The target is the UPF0251 protein SAMN05192546_10278 from Tindallia.

Target sequence: MARPKKERIVCFVPSIKAFGPVEQCSEAMNRVDMSIEEFESIRLMDYENLGQETSAEVMGVARSTFQRIYNDARKKIAYSLVQGATIHIEGGNYKLCDDFTGKGHCFPKNHKEEKV

Starting minibinder sequence: SMSERAARELIAFFRRWARRFLEQFPEVKVDDEKIREVVERAREDMPGMSDEVAERLFRALRRVVREVQ

The predicted pose of the binder on its target:
């Protein structure tokens, strides 16, 4: 199985990187690892309401590659919801999209950042 | 090249992105030259973006900058 060697373009990296059930049913908890690019695919499709064509363009990947990333991400979310697993958002092969500073900052609105 | 539907979605996405960025980082000043730089890098990364779509994106981003700043 060949993996893309090219970095995917990601325009948002969450500051909060773990999401799980509020109530713990036991001391043992399942964990699901979601890559930054898998998170981005969900954000583009389901938060930003972009189609697959546009989302693939934004991430700089072929549509088939985007579809695989997105399908895998959806399966992880479904598993988390059904099994009460905690999603950990980490890893992946990505670069940040450019912003107006040229430093590639893609922060959520409520994230605090010091002036440079 | 990208479809017209995808072009409209892309432009709307970048408008939302720009507004969120500028509201979160109000100290960052953006002129037309910086907007051109962002658009040109998007063209380099998005093989489906035509010159026409890029110019539409430029004008959309310039409007957002003028509204926020």
């Amino acid at each position: 199985m060949a993996r893309p060697k090219k970095e995917r373009i990601v325009c948002f990296v969450p500051s909060i990187k773990a999401f799980g059930p509020v109530e713990q049913c036991s001391e043992a908890m399942n964990r699901v690892d979601m890559s930054i690019e898998e998170f981005e695919s969900i954000r583009l499709m389901d938060y930003e309401n972009l189609g697959q064509e546009t989302s693939a363009e934004v991430m700089g990947v072929a549509r088939s590659t985007f579809q695989r990333i997105y399908n895998d991400a959806r399966k992880k979310i479904a598993y988390s919801l059904v099994q009460g697993a905690t999603i950990h958002i980490e890893g992946g092969n990505y670069k940040l999209c450019d912003d107006f500073t040229g430093k590639g900052h893609c922060f959520p609105k409520n994230h605090k950042e010091e002036k440079v | 090249s990208m479809s017209e539907r995808a072009a409209r979605e892309l432009i709307a996405f970048f408008r939302r992105w720009a507004r969120r960025f500028l509201e979160q980082f109000p100290e960052v000043k953006v002129d037309d030259e910086k907007i051109r730089e962002v658009v040109e890098r998007a063209r380099e990364d998005m093989p489906g973006m035509s010159d026409e779509v890029a110019e539409r994106l430029f004008r959309a981003l310039r409007r957002v900058v003028r509204e926020v700043q």

All structures here were predicted, and every judgment of binding was computed from the modelled interfaces, not measured.

The first candidate carried A18L and P47Q and was computed to be highly unfavorable. In the starting binder, A18 in helix 1 lay against the target's F100, while loop residue P47 grazed the target's E57. Leucine may have crowded F100, but the candidate could not be docked reliably, leaving the cause uncertain.

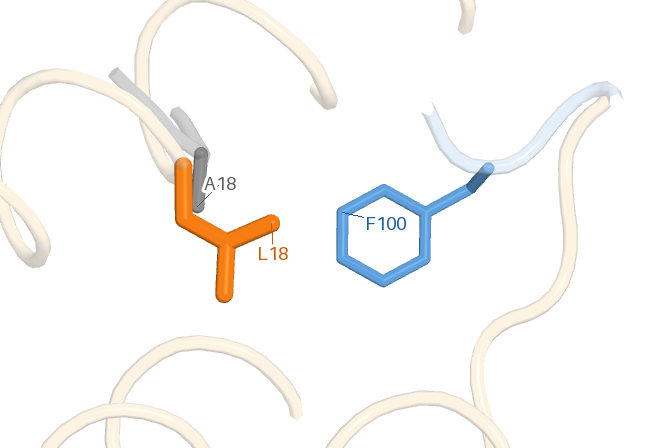
A18L beside the target's F100, with the old side chain gray, the new one orange and target residues blue. Here and below, any dashes link polar atoms that lie close in one sampled model; the text counts only contacts that most of the models share.

With E23Y in helix 1 and E27P in the following loop, the starting design was expected to become a much weaker binder. Neither glutamate had touched the target consistently, and no dependable binding arrangement emerged, so the contacts offered no explanation.

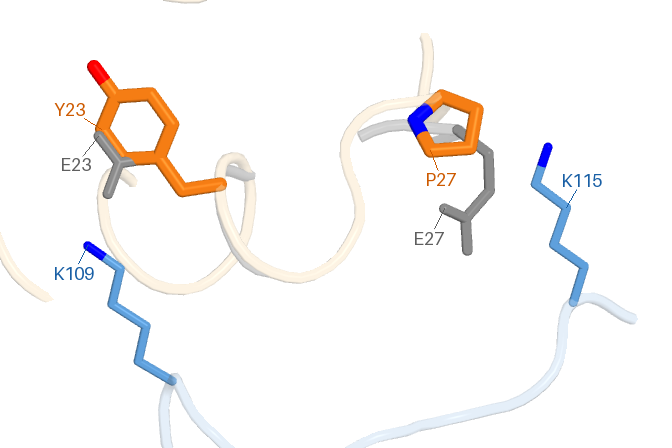
E23Y and E27P, overlaid on the earlier design's pose, with the target's K109 and K115.

W17R together with G48T was computed to be favorable, and this candidate became the working design. In helix 1, W17 had rested on the target's D99 and F100, whereas arginine hydrogen-bonded to the backbone of its D98. Loop residue G48 had bonded to the target's E57 through its backbone; threonine both hydrogen-bonded to E57 and packed against it. A positive charge beside the acidic D98 and D99 plausibly helped, though either substitution could have supplied the gain.

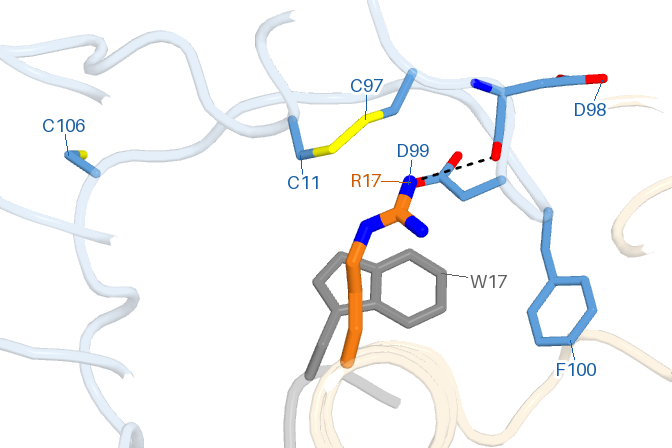
W17R with the target's C11, C97, D98, D99 and F100.

The next candidate, L10I with V38H, was expected to be a weaker binder than the working design. Isoleucine in helix 1 kept leucine's contact with the target's T54. In helix 2, histidine touched the target's D99 as well as F100, which valine had already covered. A polar ring may have suited that phenylalanine less than a compact hydrophobic group.

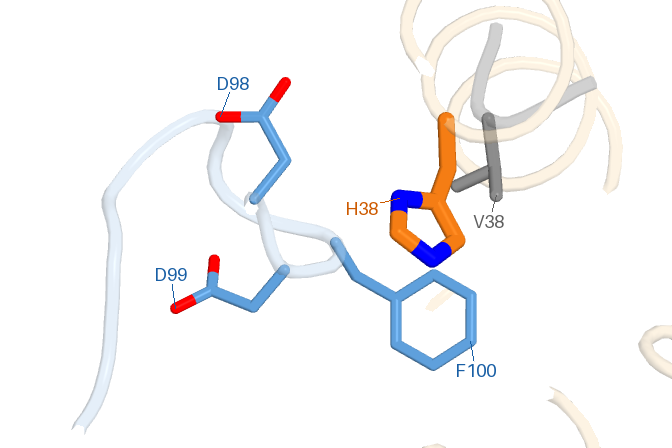
V38H with the target's D98, D99 and F100.

Two helix 2 substitutions, I35V and D45N, were computed to be favorable and joined the working design. V35 brushed the target's F100, where isoleucine had made no lasting contact. N45 stayed against the target's I9 but gave up aspartate's salt bridge to its K95. That bridge was apparently dispensable, although these small changes did not clearly explain the improvement.

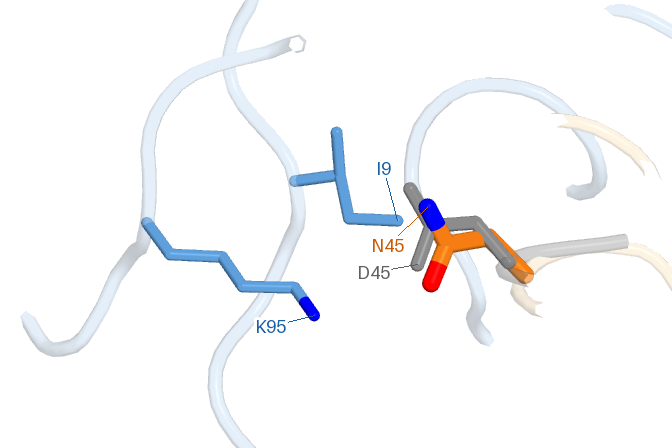
D45N with the target's I9 and K95.

M2F combined with L10F gave what was expected to be a far weaker binder. Near the binder's N-terminus, F2 met the target's E57 as methionine had. F10 lay against the target's V58 instead of T54, and the binder's T48 lost its packing against E57. The rigid rings may have fitted poorly along this target helix.

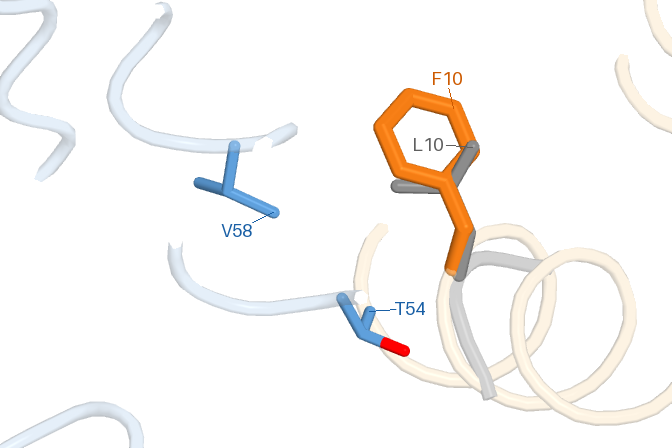
L10F with the target's T54 and V58.

Restoring tryptophan through R17W, alongside V35L, was computed to be strongly unfavorable. In the working design, R17 lay against the target's C11 and C97 and bonded to the D98 backbone. Tryptophan traded these interactions for packing with the target's D99, F100 and F107, while L35 made fuller contact with F100 than valine had. The added hydrophobic contact seemingly did not make up for the arginine.

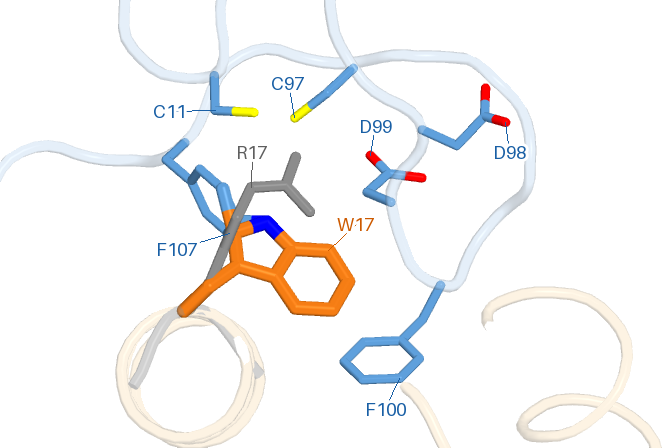
R17W with the target's C11, C97, D98, D99, F100 and F107.

A candidate bearing F13R and M46Y was expected to bind far more weakly. F13 in helix 1 had nestled among the target's C11, L44, E48, L50 and V58, and loop residue M46 had covered its E57 and V58. Burying a charge in that largely hydrophobic patch would probably be costly, but the complex was too uncertain to show where either new side chain went.

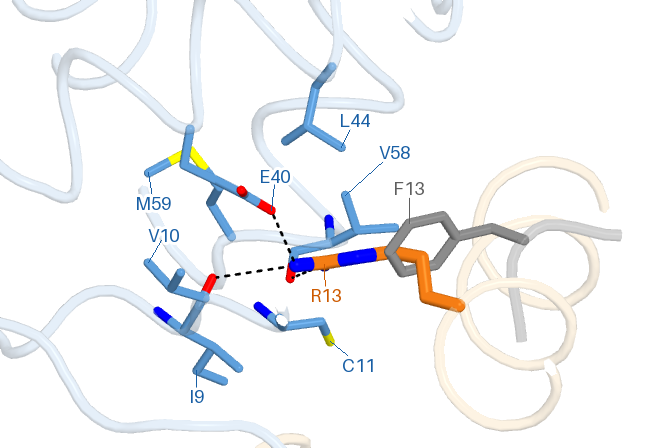
F13R with the target's I9, C11, L44, V58 and M59.

R17W returned, now with R20Q, and was computed to be unfavorable. Tryptophan again displaced the hydrogen bond to the target's D98. One turn along helix 1, glutamine escaped R20's proximity to the target's like-charged R43, but surrendered the salt bridge to its E48 and lay against its F107 instead. Two setbacks sharing R17W suggested that arginine suited position 17, although it was never changed alone.

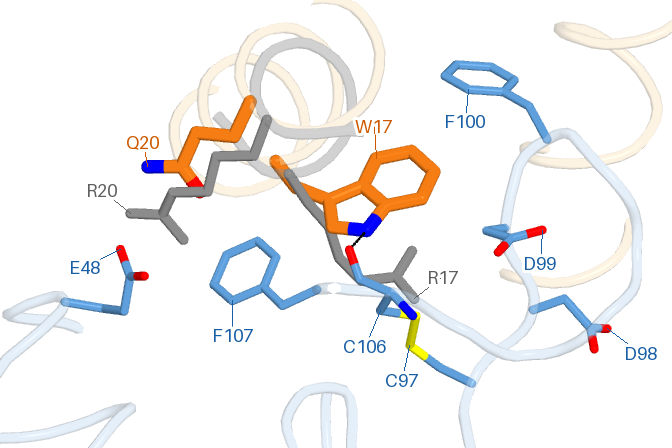
R17W and R20Q with the target's E48, D98, D99, F100 and F107.

For R16N with R41Y, the expectation was a much weaker binder. R16 in helix 1 had held the target's E48 by a salt bridge and a bond to its backbone, whereas the shorter asparagine made no persistent contact. In helix 2, Y41 bonded to the target's L96 backbone and touched its C97 and D98, but lacked arginine's salt bridge to D98. Losing both charge pairs probably outweighed the new contacts.

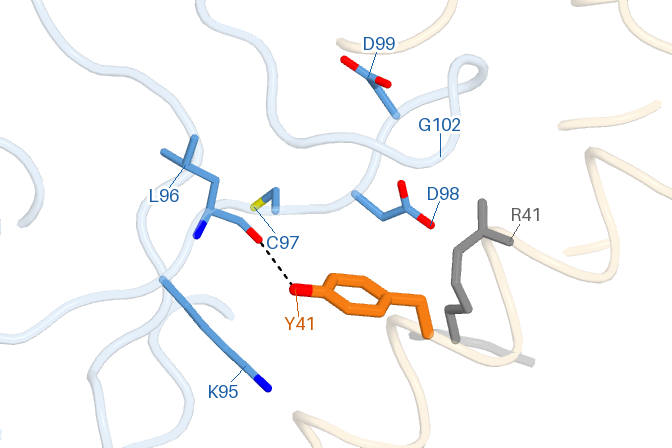
R41Y with the target's L96, C97 and D98.

The helix 2 charge reversals K34E and R41E were computed to be very unfavorable. K34 had only skimmed the target's F100, and E34 gained a salt bridge to its K103. E41, however, faced the target's D98 with a like charge where arginine had paired with it. As with tyrosine, losing that pair was a likely cost, here compounded by repulsion.

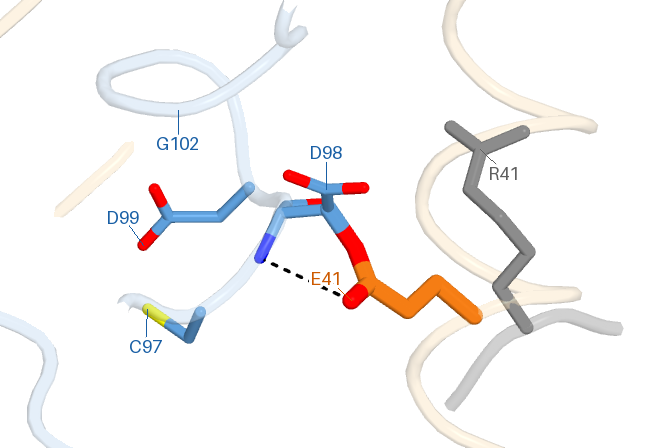
R41E with the target's C97, D98 and D99.

A6G and Q24M, both in helix 1, yielded a candidate expected to bind more weakly. A6 had packed against the target's E53 and T54, but glycine only grazed T54. The binder's S3 also lost its hydrogen bonds to E53, and its M2 left the target's E57. Methionine reached the target's F107, where Q24 had merely brushed H111, apparently too little to offset the loosened N-terminus.

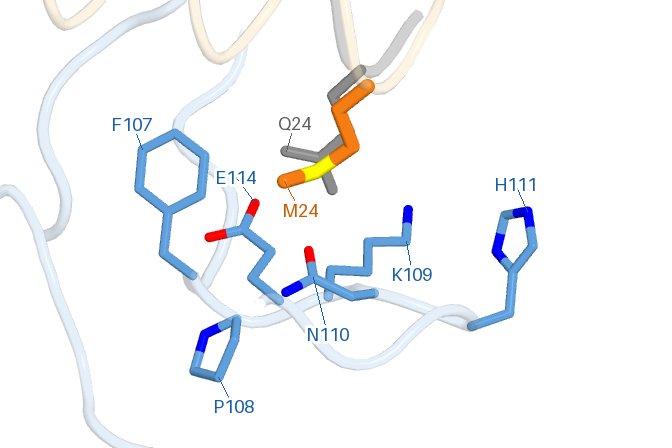
Q24M with the target's F107, N110 and H111.

Pairing E9Y with F21T in helix 1 was computed to be markedly unfavorable. E9 had hydrogen-bonded to the target's T54 and G51 backbone. Tyrosine bonded to the target's R43 instead and moved into the patch around L44, L50 and V58 that the binder's F13 had occupied. T21 kept only faint contact with the target's D99 and T101, whereas phenylalanine had covered D99 and F100. The binder shifted, its S3 switching from the target's E53 to E57, which suggested that both ends of the helix had lost their fit.

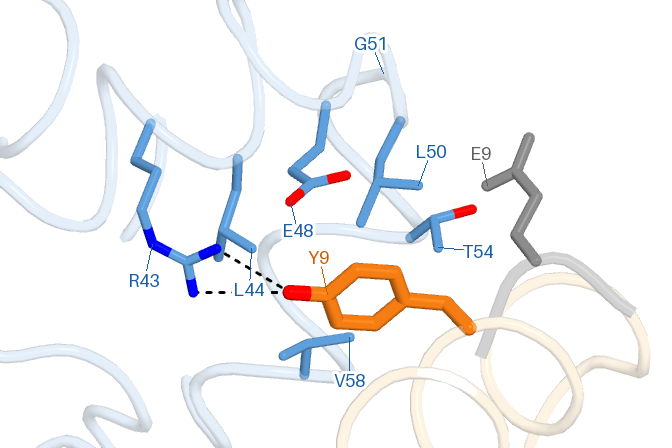
E9Y with the target's R43, L44, L50, G51, T54 and V58.

With F14E and F21E, also in helix 1, the candidate was expected to be a stronger binder and became the working design. Position 14 made no consistent target contact before or after. E21 retained the packing against the target's D99 and F100, extended it to T101 and G104, and hydrogen-bonded to the F100 and T101 backbone and the T101 side chain. Long enough to reach these donors, unlike the earlier threonine, glutamate plausibly gained more than it paid for lying near the acidic D99. A contribution from F14E could not be excluded.

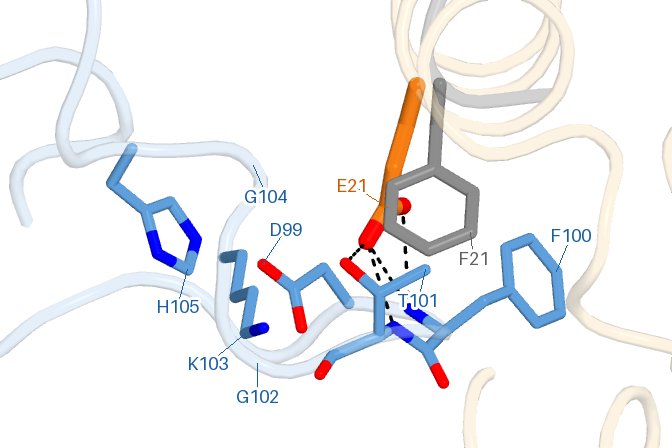
F21E with the target's D99, F100, T101 and G104.

A6I with Q24Y was computed to be strongly unfavorable against the new working design. Isoleucine added the target's T54 to alanine's contact with E53, and tyrosine lay against the target's F107 and H111, where glutamine had only skimmed the surface. Yet the binder's S3 lost its hydrogen bonds to E53, as it had with A6G. Alanine may have provided the spacing those bonds needed.

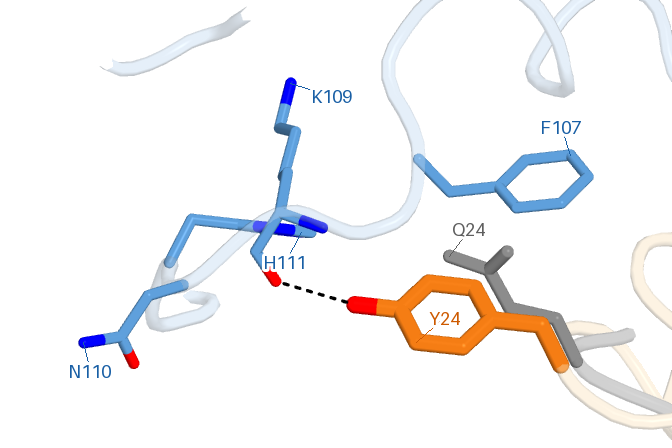
Q24Y with the target's F107, N110 and H111.

L22F and M46Q produced a candidate expected to bind much more weakly. In helix 1, F22 touched the target's T101 in addition to leucine's partner, F100, but the binder's V35 lost contact with F100. Glutamine bonded to the target's E57 backbone while abandoning methionine's contact with V58, and the binder's T48 no longer packed against E57. Both sites may have lost a close hydrophobic fit.

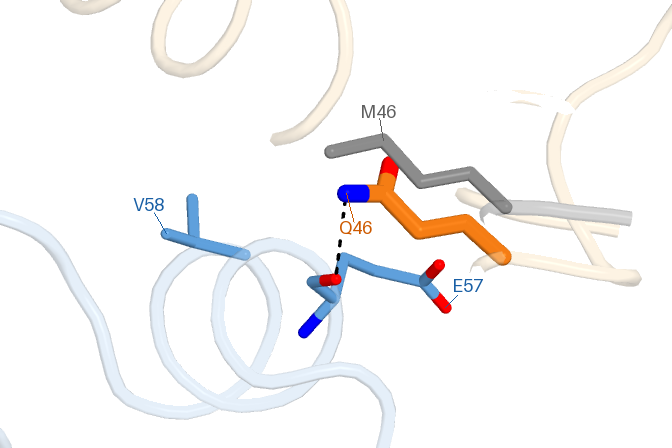
M46Q with the target's E57 and V58.

The best design overall carried F14E, W17R, F21E, I35V, D45N and G48T. Its interface was predicted with confidence, and it was expected to be a far stronger binder than the starting design.

Final sequence: SMSERAARELIAFERRRARRELEQFPEVKVDDEKVREVVERARENMPTMSDEVAERLFRALRRVVREVQ

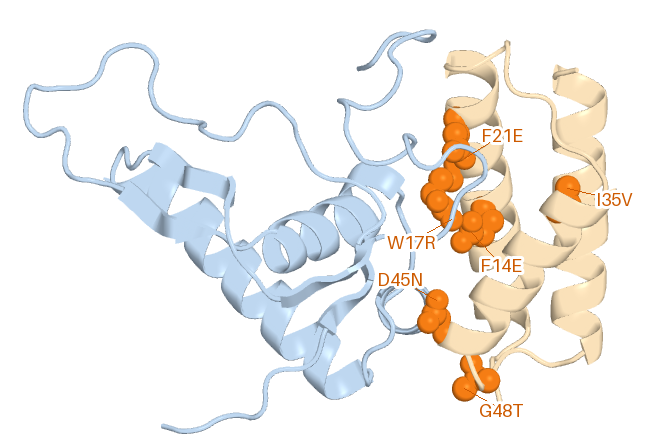
The final complex, with the target pale blue, the binder pale orange and side chains differing from the start as orange spheres.

For this target, the predictions favored two hydrophobic anchors. The binder's F13 sat on the target's L44, L50 and V58, with M46 also covering V58, while the binder's A18, L22, V30, V35, V38 and L61 gathered around the target's F100. Around these anchors, they favored binder arginines at 16 and 20 for the target's E48, and at 17 and 41 for the backbone and side chain of its D98. Glutamate at binder position 21 suited the donors of the target's F100 and T101. The binder's S3, E9, N45 and T48 bonded to the target's E53, T54, K95 and E57, respectively, with a small A6 beside E53.

Because substitutions came in pairs, these individual preferences remained inferences. The predictions argued against charge at binder position 13, an acid at 41, removal of the interface arginines and extra bulk around either anchor. New contacts with the target's F107 never compensated for interactions lost elsewhere.